Side-chain swaps in a minibinder against a bacterial DUF4160 domain-containing protein

The target is a DUF4160 domain-containing protein from bacteria.

Target sequence: MPTILYINGWRIYFFANESNESIHVHCQKSEKRCKYWLDKELFEIEEAHSYNMNNKDKRIVRKIIFEHFDYIVEQWEKFEERKW

Starting binder sequence: QAPAYLKRAGLSGEEERRAAAEAVEALERDAPEGARLLKEAGSRAEVARIFKVLLVDFEDMIEFASGGERRRYEEVKARIQAAIEAIRRQ

In silico complex, binder last:
């Protein structure tokens, strides 16, 4: 499970066993966790699921993902390269 | 004159420049630093990123605002969203 960012206690990472899925990240801080889909063509994100997160937590995570969007996409593409 | 910075950032379409300019103007009162960053942006991607981050900031402010202040923030958010949509279509 490669961690690609650690910001303000939020760990942003890819799931090592996932294959051939759309771009996504997992985010965790303590018992709070979520998964977001990224759409690089539309520059959009969509919550897949979340646990123990309030609206403020979700806004913090969404800001982190948008602020680092290009980096996350770049790291995802490197992560996917091992399949080809 | 106002569109010059948007052309410099790579917004070649008239519709996207108009929508972005309106959003920047709407930002002047409540997020002047965001407006400044947009005027200084050097690429389409940077403009889109700044608008996306500002959108989240306004969602946050709207949650804790009421009355006329909330309505004002909602109007700014709508302008930001329109700009993002116009840029996306290009």
């Amino acid at each position: 499970m490669p961690t690609i960012l650690y910001i303000n206690g939020w760990r942003i990472y890819f799931f090592a066993n996932e294959s051939n899925e759309s771009i996504h990240v997992h985010c965790q801080k303590s018992e709070k966790r979520c998964k977001y889909w990224l759409d690089k063509e539309l520059f959009e994100i969509e919550e897949a699921h979340s646990y123990n997160m309030n609206n403020k937590d979700k806004r913090i995570v969404r800001k982190i993902i948008f602020e680092h969007f290009d980096y996350i996409v770049e790291q995802w593409e490197k992560f996917e390269e091992r399949k080809w | 004159q106002a569109p010059a910075y948007l052309k410099r950032a790579g917004l070649s379409g008239e519709e996207e420049r108009r929508a972005a300019a309106e959003a920047v103007e709407a930002l002047e009162r409540d997020a002047p630093e965001g407006a400044r960053l947009l005027k200084e942006a050097g690429s389409r991607a940077e403009v889109a990123r700044i608008f996306k981050v500002l959108l989240v900031d306004f969602e946050d402010m709207i949650e804790f605002a009421s009355g006329g202040e909330r309505r004002r923030y909602e109007e700014v958010k709508a302008r930001i969203q329109a700009a993002i949509e116009a840029i996306r279509r290009q």

All structures and outcomes here are computed predictions, and none has been tested by experiment.

Design 1. Does Glu59Ala reduce the binder's predicted affinity for the target? Prediction: Yes, it reduces it. In the starting design, Glu59 on the binder's fourth helix forms a salt bridge with target Arg62. Alanine has neither the charge nor the reach for that pairing, and the variant cannot be placed reliably on the target. The starting sequence remains the working design.

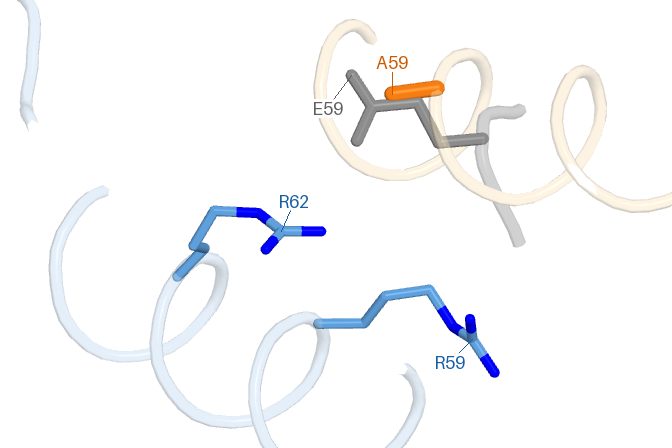
Glu59Ala near target Arg59 and Arg62, with the old side chain in gray, the new one in orange and the target's residues in blue. Here and below, any dashes link polar atoms that lie close in one sampled model; the text goes by what most predictions agree on, which may be fewer bonds.

Design 2. Is Asp60Arg predicted to strengthen or weaken binding? Prediction: It is expected to weaken it. Binder Asp60, next along the helix, rests against target Arg59 and forms a salt bridge with it. With arginine there, the binding arrangement becomes uncertain, plausibly because two positive charges would now face each other. The swap is dropped.

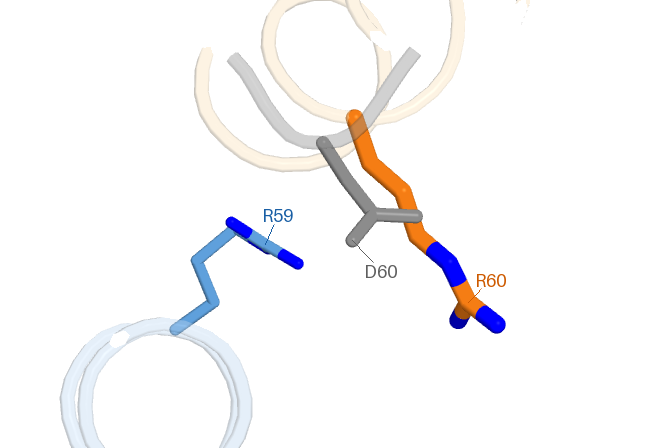
Asp60Arg beside target Arg59.

Design 3. Is Ala45Arg a gain, a loss or a wash for modelled binding? Prediction: A large gain. Ala45, earlier in the binder's fourth helix, makes no lasting contact with the target. Arginine reaches across to lie against target Phe43, a strand residue, and forms a salt bridge with target Asp70. It probably suits this spot because its long stem can cover part of an aromatic ring while its positive tip meets a carboxylate. Ala45Arg joins the working design.

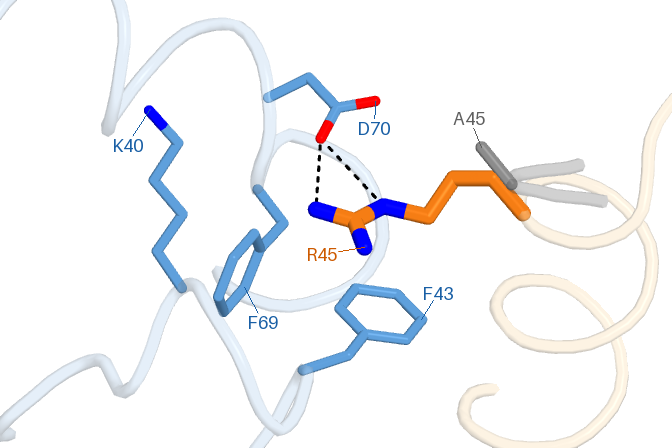
Ala45Arg with target Lys40, Phe43, Phe69 and Asp70.

Design 4. How does Lys52Gln look for binding? Prediction: Unremarkable, with computed binding about the same. Lys52, on the binder's fourth helix, touches target Phe43 and Phe66, hydrogen bonds to the Phe43 backbone and forms a salt bridge with target Glu44. Glutamine keeps all but the salt bridge, and binder Arg45 gains a hydrogen bond to the backbone of target Lys40. Either the charge pair adds little or the new bond offsets its loss. The working design keeps lysine.

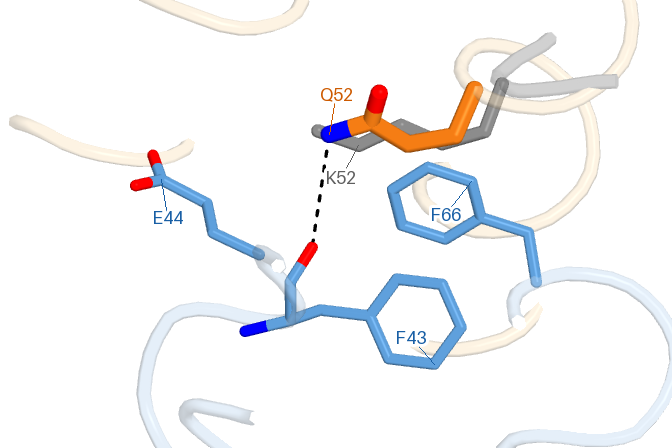
Lys52Gln with target Phe43, Glu44 and Phe66.

Design 5. Does Glu63Trp lower the binder's expected affinity? Prediction: Yes, sharply. Binder Glu63, farther along the fourth helix, joins Asp60 in pairing with target Arg59. Tryptophan replaces that negative charge with a bulky neutral ring, and no convincing complex emerges. The lost salt bridge, the added bulk or both could be responsible. The working design is unchanged.

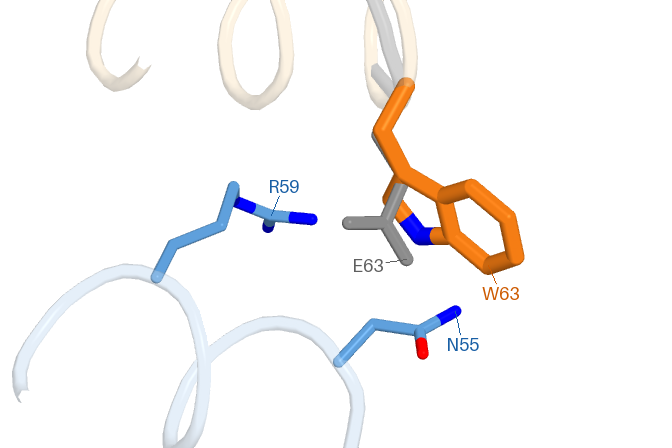
Glu63Trp laid onto the earlier design's pose, with target Asn55 and Arg59.

Design 6. Should Val56Ala strengthen or weaken binding? Prediction: It is predicted to weaken it greatly. Val56, on the binder's fourth helix, nestles among target Arg59, Arg62 and Lys63. These helical residues have charged tips, but their hydrocarbon stems offer a surface for a nonpolar side chain. Alanine probably leaves that surface poorly covered, and the binder's position is no longer well defined. Valine stays.

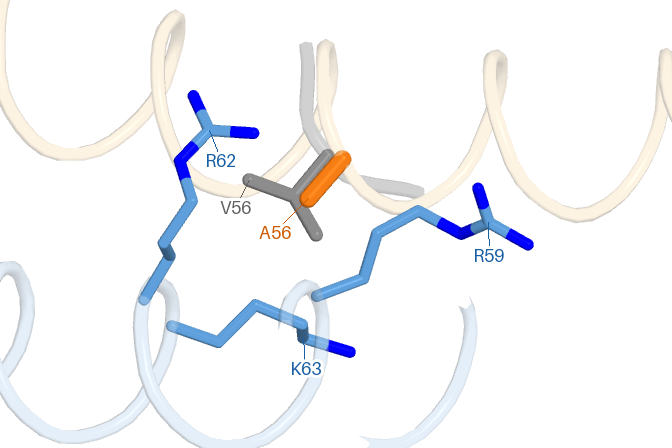
Val56Ala among target Arg59, Arg62 and Lys63.

Design 7. A quick check on Arg49Trp: gain, loss or wash? Prediction: A large loss in modelled binding. Binder Arg49, one turn from Arg45, lies against target Phe43 and Glu67. Tryptophan can pack well with a phenylalanine, yet this variant finds no dependable placement. A flexible, positive side chain may fit beside the acidic Glu67 better than a broad, rigid ring. The swap is set aside.

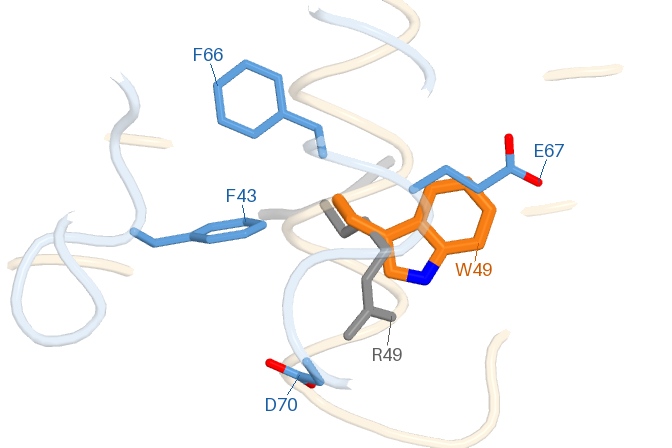
Arg49Trp with target Phe43, Phe66, Glu67 and Asp70.

Design 8. How does binding look with Arg45Leu? Prediction: Poor; predicted binding deteriorates badly. Binder Arg45 combines contact with target Phe43 and a salt bridge to target Asp70. Leucine touches both residues but has no charge to offer the aspartate. This suggests that nonpolar contact alone cannot supply what arginine provides here. The working design retains Arg45.

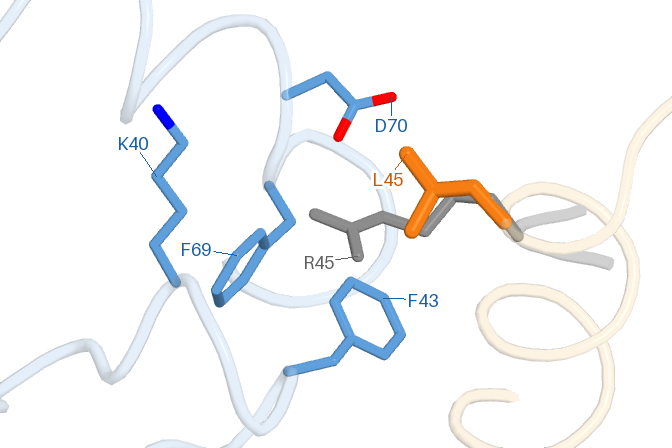
Arg45Leu with target Lys40, Phe43, Phe69 and Asp70.

Design 9. Does Arg45Val reduce computed affinity for the target? Prediction: Yes, by a wide margin. Valine is short and branches close to the backbone, so it only grazes target Phe43 and Asp70. Both the packing and the salt bridge of binder Arg45 are lost. Together with leucine, it points to a need for reach and a polar tip at this position. Arginine stays in place.

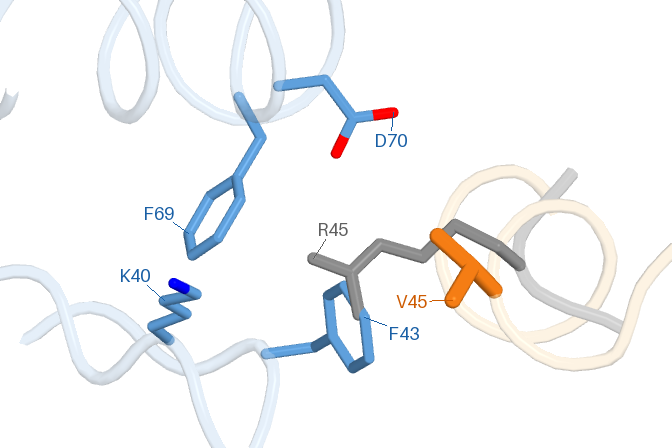
Arg45Val with target Lys40, Phe43, Phe69 and Asp70.

Design 10. Is the Glu59Phe variant predicted to bind more strongly or more weakly? Prediction: Much more weakly. Phenylalanine removes the salt bridge from binder Glu59 to target Arg62, and the way the two proteins meet becomes unclear. Since a small nonpolar residue, alanine, and now a large one both lose ground here, the missing negative charge is the likeliest common cause. Glutamate is retained.

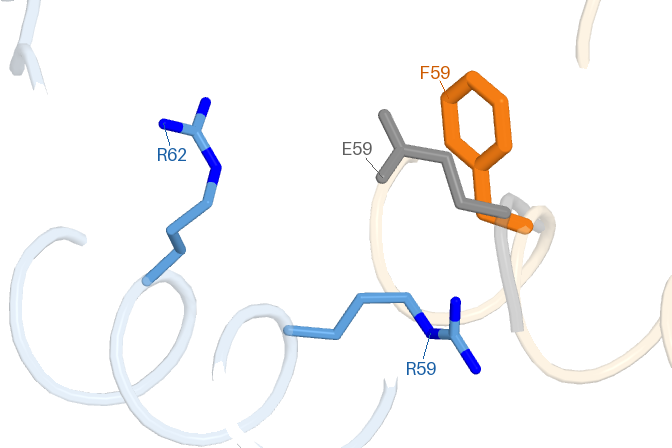
Glu59Phe near target Arg59 and Arg62.

Design 11. Does Ala83Ile come out as a gain, a loss or a wash? Prediction: A wash, with expected binding about level. Position 83 lies on the binder's fifth helix, where neither alanine nor isoleucine keeps up any contact with the target. The larger nonpolar side chain therefore seems to add nothing to the interface, and it is not carried forward.

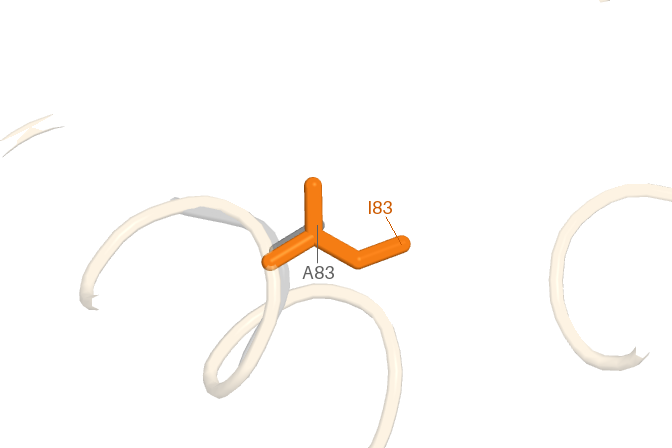
Ala83Ile, with no target residue close enough to be drawn.

Design 12. How does Phe64Arg look for binding? Prediction: Promising; modelled binding improves. Phe64, on the binder's fourth helix, only brushes target Arg59, and the arginine that replaces it has no persistent target contact. The contacts do not explain the gain. One possibility is that a polar residue suits this edge of the interface better than an aromatic ring with little to cover. Phe64Arg joins Ala45Arg in the working design.

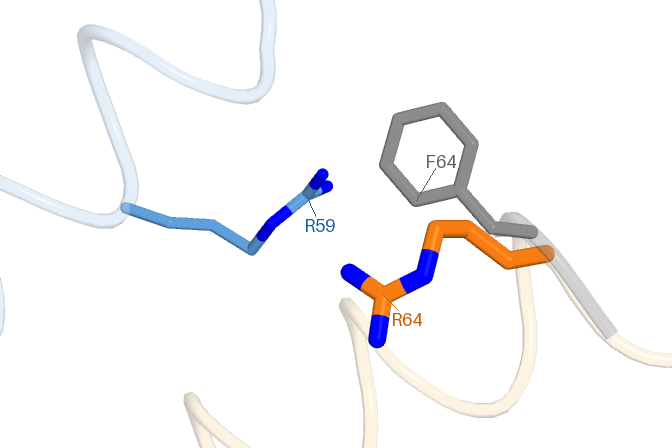
Phe64Arg near target Arg59.

Design 13. Does Val53Ala lessen the binder's predicted affinity? Prediction: Yes, severely. Val53, on the binder's fourth helix, sits against target Lys63 and Glu67, which are a helical turn apart. Trimming it to alanine leaves the binder without a trustworthy docking position. As at binder position 56, valine's branched side chain probably fills space between the stems of charged target residues. The swap is not kept.

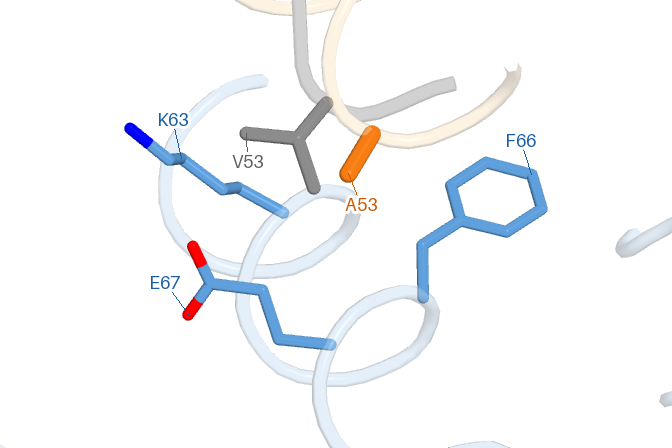
Val53Ala with target Lys63, Phe66 and Glu67.

Design 14. Is Arg88Asn expected to strengthen or weaken binding? Prediction: Neither; predicted binding stays about the same. Arg88, on the binder's fifth helix, leans on target Glu44 and forms a salt bridge with it. The shorter, neutral asparagine makes only glancing contact with target Leu42 and Glu44. As with Lys52Gln, giving up a bridge to Glu44 costs little, perhaps because the other binder residue can still pair with it. The working design keeps Arg88.

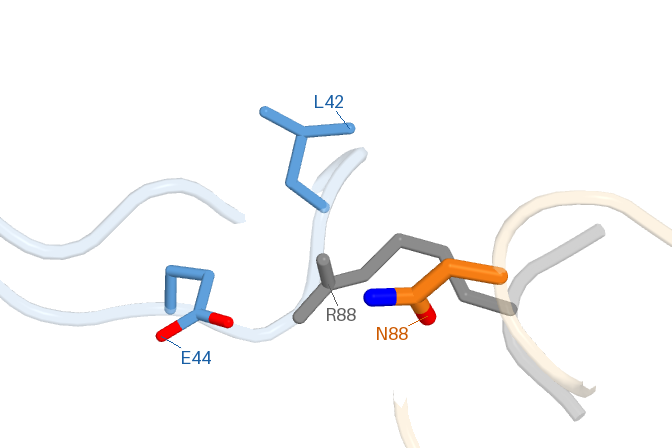
Arg88Asn with target Leu42 and Glu44.

Design 15. A quick check on Ala48Met: gain, loss or wash? Prediction: A large gain in computed binding. Ala48, on the binder's fourth helix, already touches target Phe43, and methionine keeps that partner with a longer, flexible side chain well suited to aromatic rings. Elsewhere, binder Arg45 gains a hydrogen bond to the backbone of target Lys40, and binder Val53 and Val56 both meet target Phe66, while Val56 loses contact with target Lys63. The benefit may thus come partly from a better seating of the whole helix. Ala48Met enters the working design.

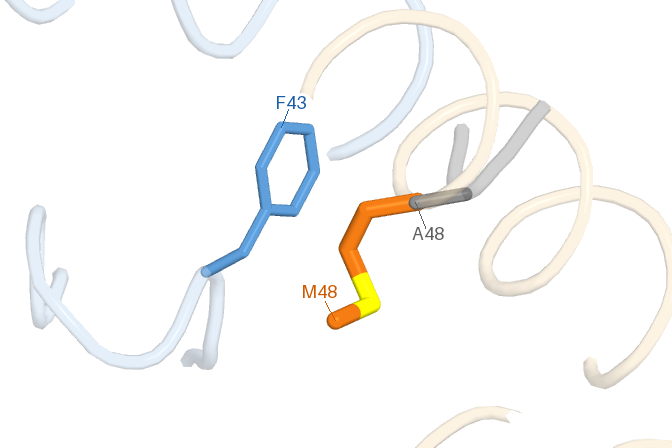
Ala48Met beside target Phe43.

Design 16. What is the outlook for binding with Arg45Lys? Prediction: Poor; expected binding deteriorates. Binder Arg45 now lies against target Phe43 and Asp70, forms a salt bridge with Asp70 and hydrogen bonds to the backbone of target Lys40. Lysine keeps the positive charge but only skims Asp70, while binder Val56 regains contact with target Lys63. Charge alone appears insufficient: arginine's longer reach and flat, hydrogen-bonding tip probably matter too. The working design keeps arginine.

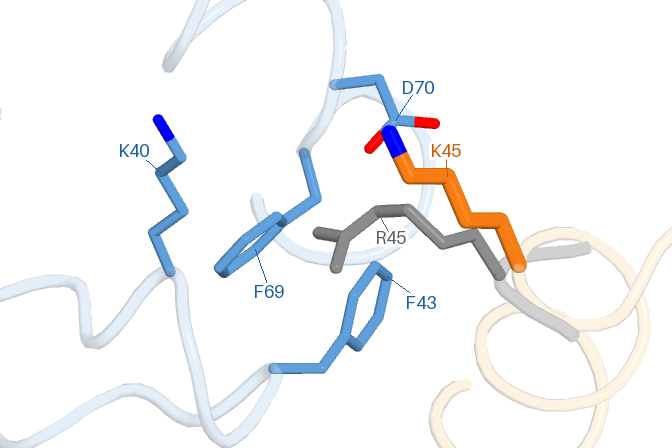
Arg45Lys with target Lys40, Phe43, Phe69 and Asp70.

Design 17. Does Met48Arg reduce the binder's modelled affinity? Prediction: Yes, greatly. Arginine at binder position 48 still touches target Phe43, but the contacts that accompany methionine are undone. Binder Arg45 loses its hydrogen bond to the backbone of target Lys40, binder Val53 and Val56 leave target Phe66, and Val56 returns to target Lys63. Alanine, methionine and arginine all reach Phe43, so the difference plausibly lies in how a long, uncharged side chain settles the helix. Methionine stays.

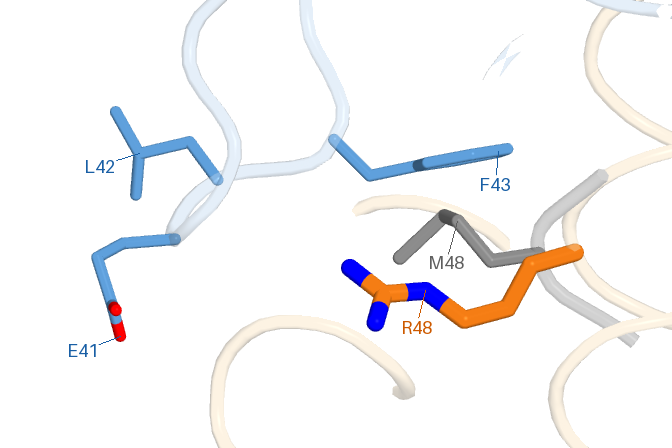
Met48Arg with target Glu41, Leu42 and Phe43.

The best design overall is design 15, which carries Ala45Arg, Ala48Met and Phe64Arg. It is predicted to bind far better than the starting design, and its interface is modelled with confidence.

Final binder sequence: QAPAYLKRAGLSGEEERRAAAEAVEALERDAPEGARLLKEAGSRREVMRIFKVLLVDFEDMIERASGGERRRYEEVKARIQAAIEAIRRQ

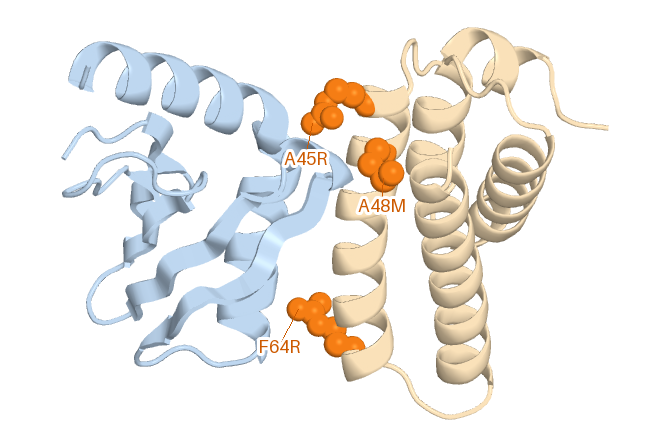
The whole final complex, with the target in pale blue, the binder in pale orange and the side chains that differ from the start as orange spheres.

Against this target, the predictions favor a binder whose fourth helix carries most of the interface. At one end, they favor arginine at binder position 45 to reach target Phe43, Asp70 and the Lys40 backbone, and leucine, valine and even lysine fall short. Also beside target Phe43, they prefer methionine to alanine or arginine at binder position 48, and arginine to tryptophan at 49. In the middle, binder Val53 and Val56 supply nonpolar packing against target Phe66 and its charged neighbors, and shrinking either to alanine is strongly disfavored.

At the other end, the predictions favor acidic side chains facing the target's basic helix: binder Glu59 for target Arg62, and binder Asp60 and Glu63 for target Arg59. Removing or reversing those charges is best avoided. Binder Asp57 similarly pairs with target Lys63, although no swap tests it, and arginine is preferred to phenylalanine at binder position 64 without a clear contact to account for it. There appears to be more freedom at binder positions 52, 83 and 88, where each single swap tried leaves predicted binding about the same.